The binder covered two neighboring parts of a UV-damage endonuclease from Haladaptatus pallidirubidus: the face of its N-terminal helix with the loop that follows, and the edge of a strand leading into a helix near its C-terminus.

Target sequence: MIDLENHGTILDAMGLPRTPYNAINIHIGAHYGDKEATSERFCEHFRRLSPAVRKRLTVENDDTESLWSIPELVDAIYDRLEIPITYDALHHQFTSRGLTFREALTRATETWETTPIIHYSESRRLHEADPSIRPQNHSDYVIGPIHTYGTGADVMIEAKQKELAVLRYQNTTQSA

Starting binder, a 77-residue minibinder: SRARERLLRVAERFLEALERRPPVRPSRFAASPADAREGLERLVRRYAGKDSDSIDRLAEAADKIARNMNYIIRIED

In silico complex, binder last:
């Protein structure tokens, strides 16, 4: 709550428009066995947030099978509040609900009225071929290919090497 | 104060990240670095005299925003 308002205050001070592209991105997280009650509490909290936060808020799918998938977020959150849903490619593998990558990405990006943002990372377990590593842990770099399926989405790369991973991906797969 | 200096350092990192951001279309949604610099300095002055914890949390939020901007790319596909 207080941290969200600080994000809104900073973004306003920086003169960045109140749009989801200048996102304040969050996860719903734990639902304690009752997703409907959790989504109702979320809606109540949302209505108490400032416009600086509400106009920028986005909600991302989780990396734990029991938590929130793309279709569940669309139904519970987007349909009620028109909060855009952020697709995370690695997380979708753990909460797929039978959707392909294309289907989930398209469903999420369709909730955006501005250029969508998606998140992309790769599994450290797969990169290192080490079964003792949690598959949700981010790799140092990303190889891709990263697909946006014609949606026009921009991509936040989430890798342990941070800016170096971004540069490496761009130098090996994209030209300016 | 120390907290104010922290916010100013964060402001510099934010401006660097803003310059590296993919071009926003239409351009009316782009902030200029000068406007962002001025806005953050006004915010720092507003928080002069506030408790250290409040300023630290604001600086932390600004740091996170600035870092995340560096990770966003536009892909041709």
């Amino acid at each position: 709550m207080i941290d969200l308002e600080n994000h809104g205050t900073i973004l306003d001070a920086m003169g960045l428009p109140r749009t989801p592209y200048n996102a304040i991105n969050i996860h719903i997280g734990a639902h304690y066995g009752d997703k409907e009650a959790t989504s109702e509490r979320f809606c109540e909290h949302f209505r108490r947030l400032s416009p600086a936060v509400r106009k920028r808020l986005t909600v991302e799918n989780d990396d734990t099978e029991s938590l929130w998938s793309i279709p569940e977020l669309v139904d519970a959150i987007y349909d009620r509040l028109e909060i855009p849903i952020t697709y995370d490619a690695l997380h979708h593998q753990f909460t797929s609900r039978g959707l392909t990558f294309r289907e989930a990405l398209t469903r999420a990006t369709e909730t955006w009225e501005t250029t969508p943002i998606i998140h992309y990372s790769e599994s450290r377990r797969l990169h290192e071929a080490d079964p003792s590593i949690r598959p949700q842990n981010h790799s140092d770099y990303v190889i891709g290919p990263i697909h946006t399926y014609g949606t026009g989405a921009d991509v936040m790369i989430e890798a342990k090497q941070k800016e170096l991973a971004v540069l490496r991906y761009q130098n090996t797969t994209q030209s300016a | 104060s120390r907290a104010r200096e922290r916010l100013l350092r964060v402001a510099e990192r934010f401006l660097e990240a803003l310059e590296r951001r993919p071009p926003v279309r239409p351009s009316r949604f782009a902030a200029s670095p000068a406007d962002a610099r001025e806005g953050l300095e006004r915010l720092v002055r507003r928080y002069a005299g506030k408790d250290s914890d409040s300023i630290d949390r604001l600086a932390e939020a600004a740091d996170k925003i600035a870092r995340n901007m560096n990770y966003i790319i536009r892909i041709e596909d």

At the outset, the binder's three helices lay against target N6, H7, T9, I10, A13 and M14, while its tail made backbone hydrogen bonds to target V155 and I157. All structures and effects on binding described here came from computation, not experiment. Replacements are always in the binder, and the parent is the best design up to that point.

## Positions 64, 69 and 74

K64E, M69F and R74T together were computed to be favorable. In helix 3, E64 hydrogen-bonded to target H7, which the lysine had only grazed. In the tail, F69 covered target M14 and L16 more fully than methionine had, and T74 exchanged a salt bridge to target D154 for a hydrogen bond. Better nonpolar burial may have helped, though no replacement could be credited alone. This variant became the parent.

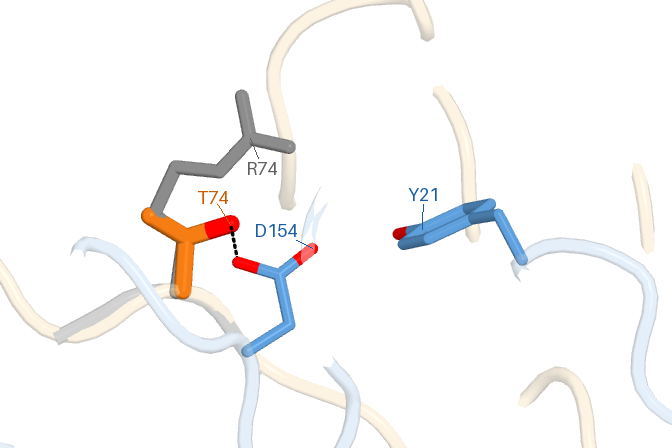
R74T beside target Y21 and D154, with the old side chain gray, the new one orange and target residues blue. Here and below, any dashes link polar atoms that lie close in one sampled model; the discussion ignores those that don't recur across predictions.

## Positions 28 and 71

With R28H and Y71P, the modelled interaction got stronger. Loop residue 28, previously without a steady partner, now rested on target Y21. P71 kept the backbone hydrogen bond to target I157 and the contacts with K162 and E163, and added target V166. Proline can accept such a bond through its carbonyl and may have stiffened the tail. Both replacements were carried forward, although the E64 hydrogen bond and F69's contact with target M14 disappeared.

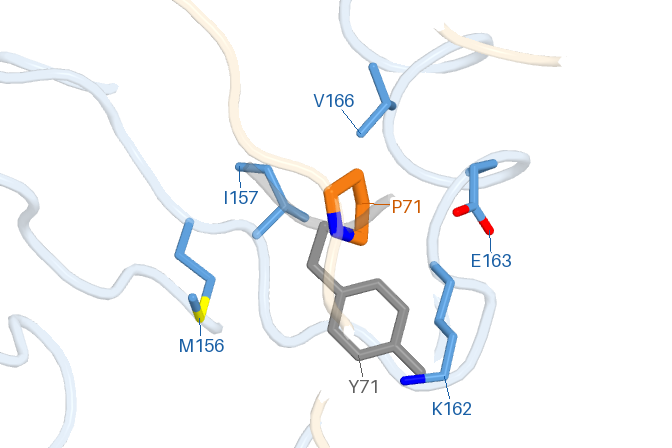
Y71P with target M156, I157, K162, E163 and V166.

## Position 62

The A62L variant was expected to be a stronger binder. Alanine in helix 3 had hardly reached target I10, whereas leucine packed against it, probably filling a gap beside this hydrophobic side chain. Binder R21 also settled against target K162 and E163, while a few helix 1 contacts were lost. This became the new parent.

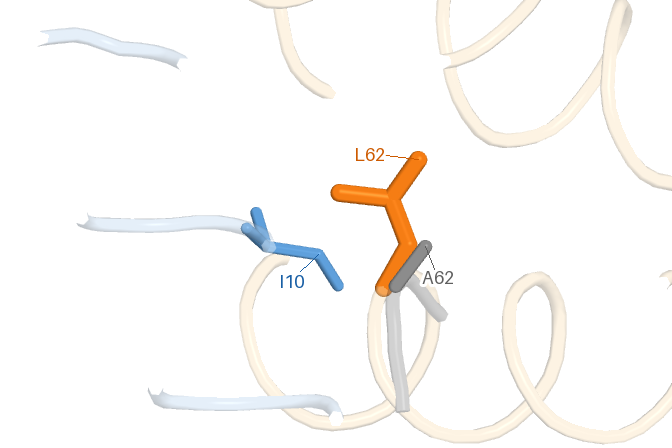
A62L next to target I10.

## Position 61

A61N was computed to be unfavorable and was dropped. The asparagine, in helix 3, kept alanine's contact with target N6 and added a hydrogen bond to it, but binder E64 lost its packing on target H7. Perhaps the bond did not repay the cost of fitting a larger, polar group between helices.

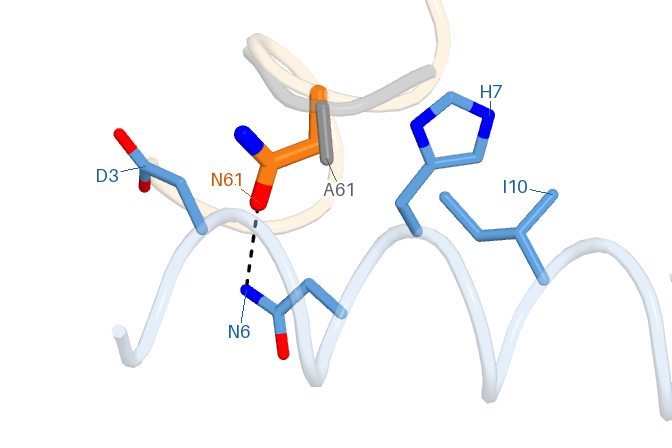
A61N among target D3, N6, H7 and I10.

## Position 57

R57S left the modelled interaction about the same. The helix 3 arginine had only brushed target I2 and N6, while serine hydrogen-bonded to N6. A bond at this rim probably just replaced one with water. The parent was retained.

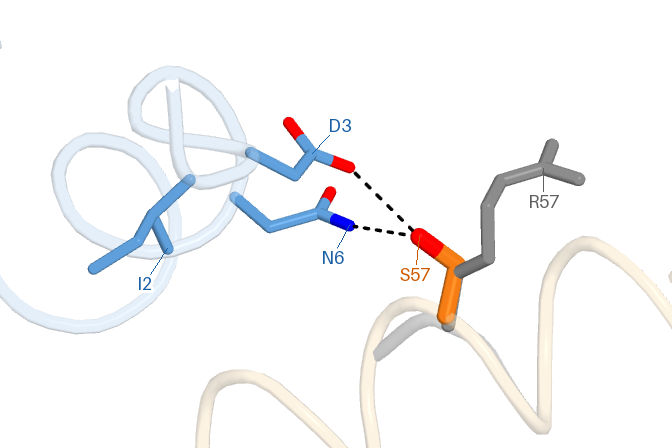
R57S near target I2, D3 and N6.

## Positions 29 and 72

Combining F29Y and I72K was computed to be neutral, so neither was kept. Either ring at loop position 29 lay on target L16. In the tail, K72 kept isoleucine's contact with target M156 and traded D154 for I117 and V155, suggesting that lysine's aliphatic stem could substitute there.

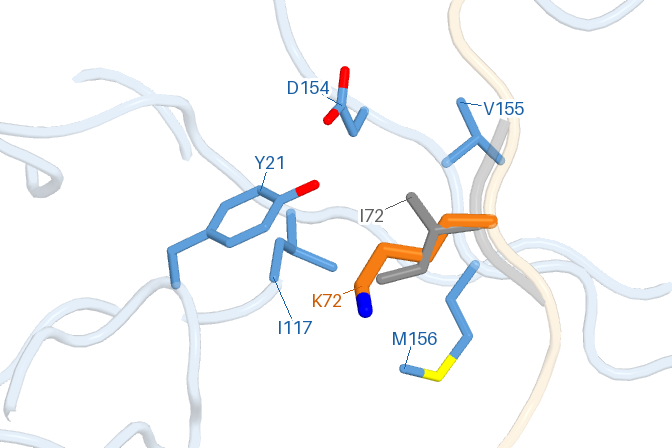
I72K with target Y21, I117, D154, V155 and M156.

## Positions 72 and 74

The variant carrying I72A and T74A was expected to be a weaker binder and was discarded. A72 touched target I117 and D154 but no longer M156. Position 74 scarcely met target D154 before or after. Uncovering M156 was a plausible cause, though binder R20 also lost packing on target E163.

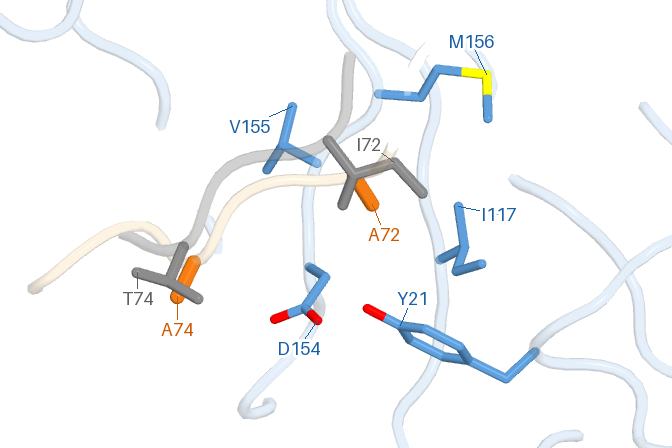
I72A and T74A facing target Y21, I117, D154, V155 and M156.

## Position 36

A36I made no appreciable difference to the modelled interaction and was not adopted. Both side chains reached target M14 from helix 2. Binder L40 and F69 gained contact with that methionine, but binder R20 lost its salt bridge to target E163, so the changes may have cancelled.

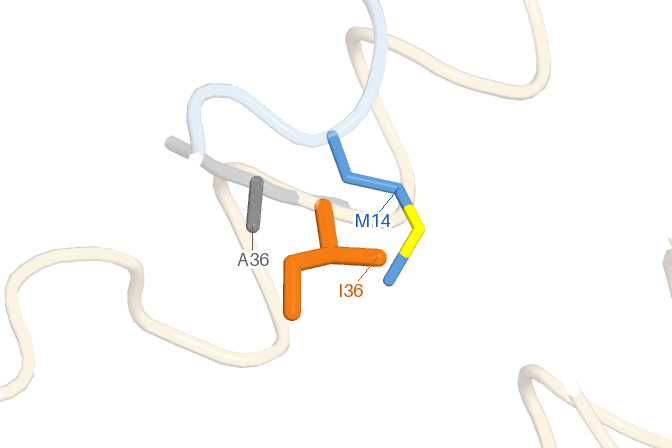
A36I against target M14.

## Positions 29, 65 and 71

F29E, I65L and P71Y weakened the modelled interaction, and the parent stayed. Glutamate gave up the ring's contact with target L16, a poor partner for a charge. L65 met target H7 and I10 as isoleucine had, and Y71 kept the backbone bond to target I157 while adding contact with E163. Losing the ring or the proline's rigidity could each have contributed.

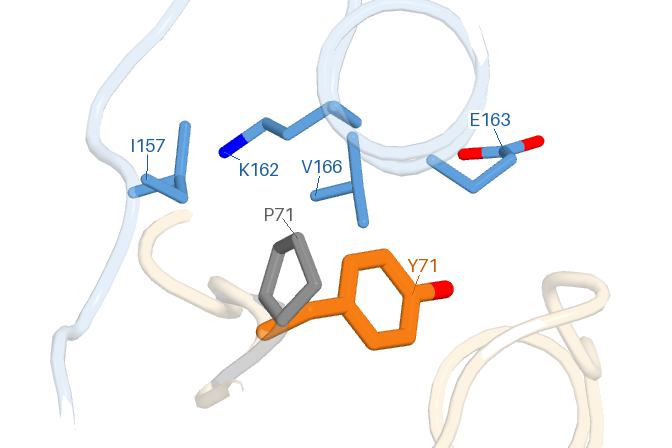
P71Y beside target I157, K162, E163 and V166.

## Positions 43 and 72

L43S with I72R was computed to be strongly unfavorable and was rejected. From helix 2, leucine had covered target T9, I10 and A13; serine barely reached A13. R72 left target D154 but kept M156, gained I117 and Y21, and hydrogen-bonded to the Y21 backbone. Since lysine had been tolerated at 72, the lost hydrophobic cover at 43 was the likelier cause.

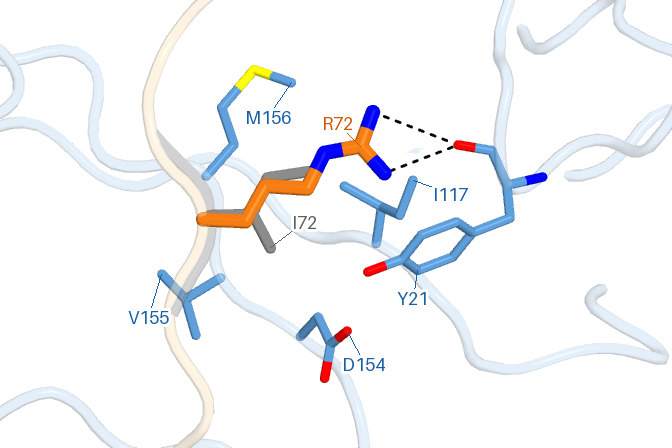
I72R with target Y21, I117, D154, V155 and M156.

## Position 65

On its own, I65L was computed to be neutral and was not kept. Both isomers packed from helix 3 onto target H7 and I10. This pointed to F29E, P71Y or both as the source of that earlier triple variant's setback.

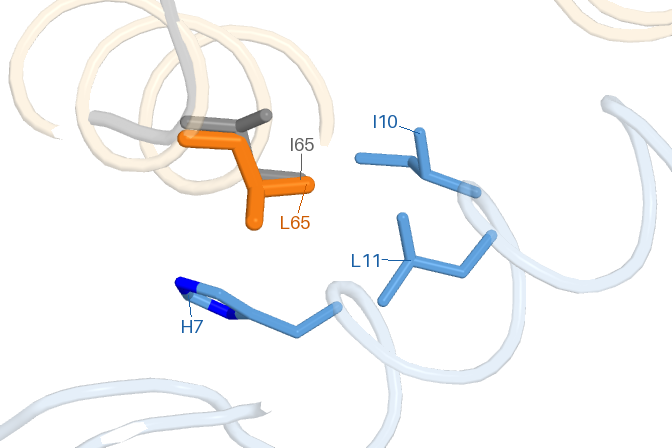
I65L near target H7, I10 and L11.

## Positions 57, 60 and 74

The modelled interaction was essentially unchanged by R57S, E60D and T74R, and the parent remained. S57 again hydrogen-bonded to target N6, neither acid at 60 found a steady partner, and arginine, like threonine, only skimmed target D154. Restoring R74 without apparent cost hinted that R74T had mattered little in the first variant.

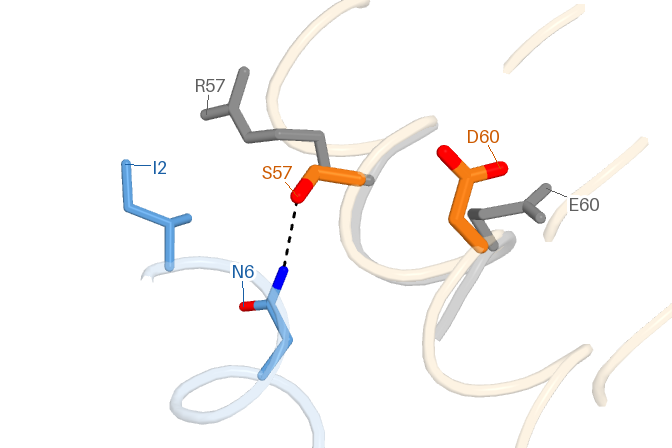
R57S and E60D, shown with target I2 and N6.

## Position 18

The L18S variant was expected to bind about as well as the parent and was set aside. The helix 1 leucine had only marginal contact with target M14, and serine had no steady contact, so there was probably little to lose. Binder R20's salt bridge to target E163 vanished too, while F69 gained a backbone hydrogen bond to target K162.

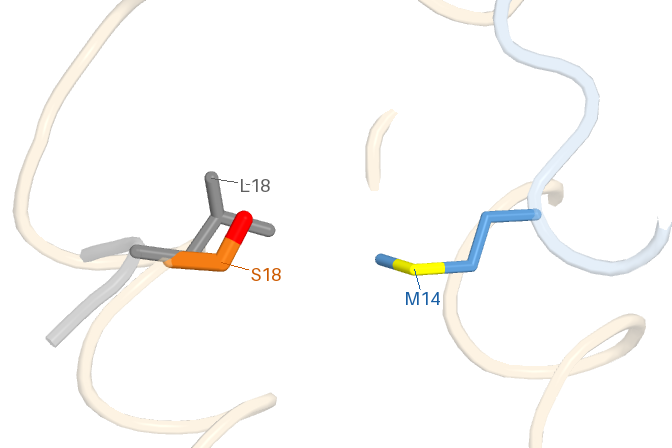
L18S and target M14.

## Positions 20 and 64

R20H and E64Y gave what was expected to be a weaker binder, and were dropped. The shorter, mostly neutral histidine lost helix 1's salt bridge to target E163, and binder R21 came away from target K162 and E163. Y64 lay on target H7 as glutamate had. Neutral variants had also lost that bridge, so the wider retreat from E163, or tyrosine's bulk, may have mattered.

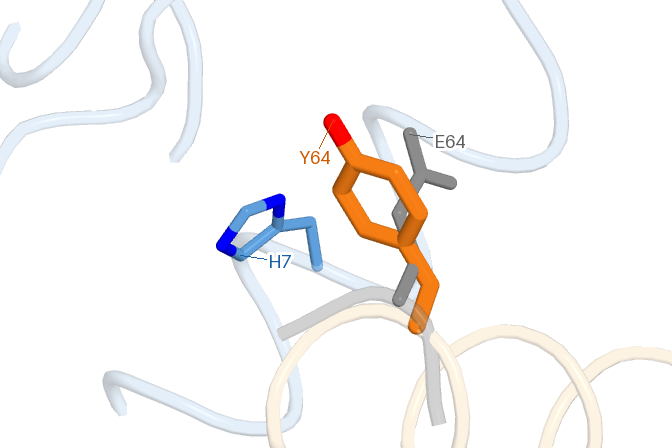
E64Y against target H7.

## Positions 25 and 43

The pair R25Q and L43F was computed to be unfavorable and was not carried forward. Loop residue R25 had lain across target Y21 and T115 and formed a salt bridge with D154; uncharged glutamine kept only glancing contacts. F43 still touched target T9 and A13 but missed I10, perhaps because a flat ring fitted less well. Either loss could have been responsible.

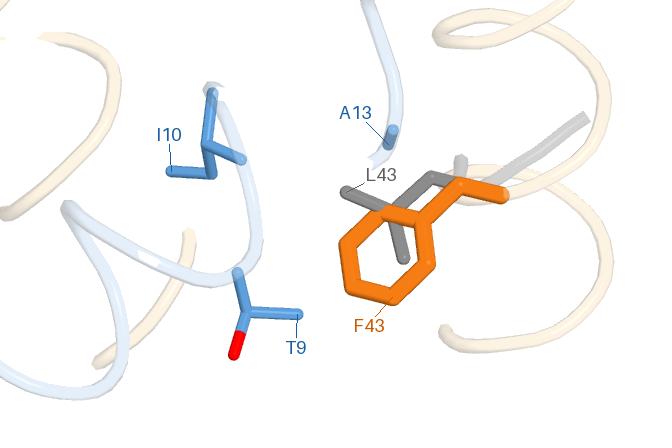
L43F over target T9, I10 and A13.

## Positions 14, 32 and 58

Together, F14L, S32T and L58M were computed to be neutral, leaving the parent in place. L14 in helix 1 still met target M14, M58 in helix 3 still met target N6 and I10, and loop position 32 remained without a steady partner. Similar hydrophobic side chains seemed able to do the same work.

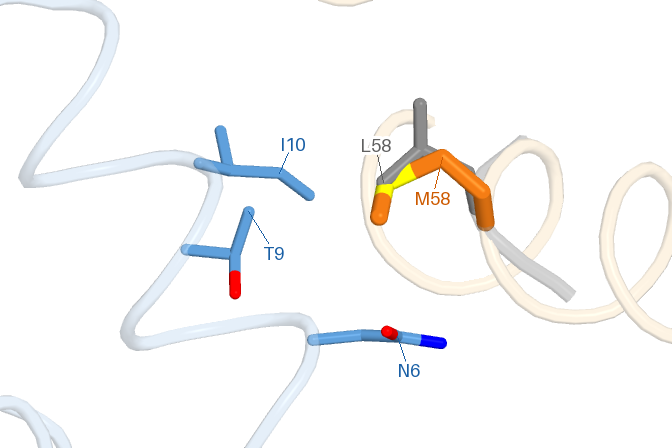
L58M with target N6, T9 and I10.

## What this target wants from a binder

The best design carried R28H, A62L, K64E, M69F, Y71P and R74T. It was expected to be a much stronger binder than the start, and its interface was predicted with confidence.

Final sequence: SRARERLLRVAERFLEALERRPPVRPSHFAASPADAREGLERLVRRYAGKDSDSIDRLAEALDEIARNFNPIITIED

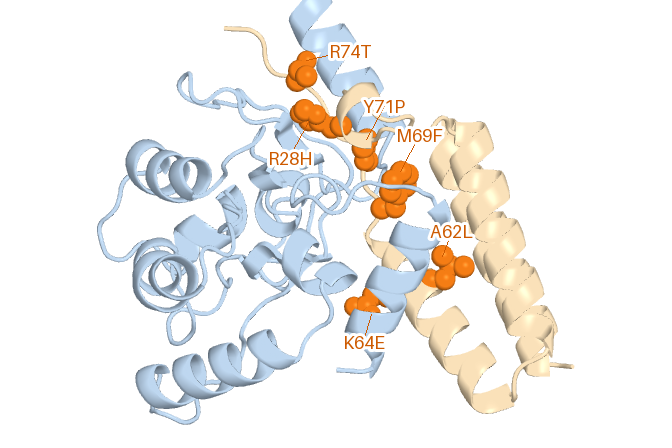
The final complex, with the target pale blue, the binder pale orange and side chains that differ from the start as orange spheres.

The predictions favored aliphatic cover around target I10 from binder positions 43, 58, 62 and 65. Leucine at 62 was the only gain traced to a single replacement, and leucine looked best at 43. Binder 14 and 36 accepted different hydrophobic residues over target M14, and either aromatic tried at 29 suited target L16.

Along the target strand, the models favored backbone bonds from binder 71 and 73 to target I157 and V155, probably proline at 71, and a side chain at 72 large enough to reach target M156. Arginines at binder 20, 21 and 25 paired with target E163 and D154, and binder H28 lay on target Y21, though none was tested alone.

The predictions argued against asparagine in place of the small A61 and, less certainly, against serine or phenylalanine at 43, glutamate at 29, alanine at 72, and giving up R20 or R25. Extra hydrogen bonds to target N6 brought no computed gain.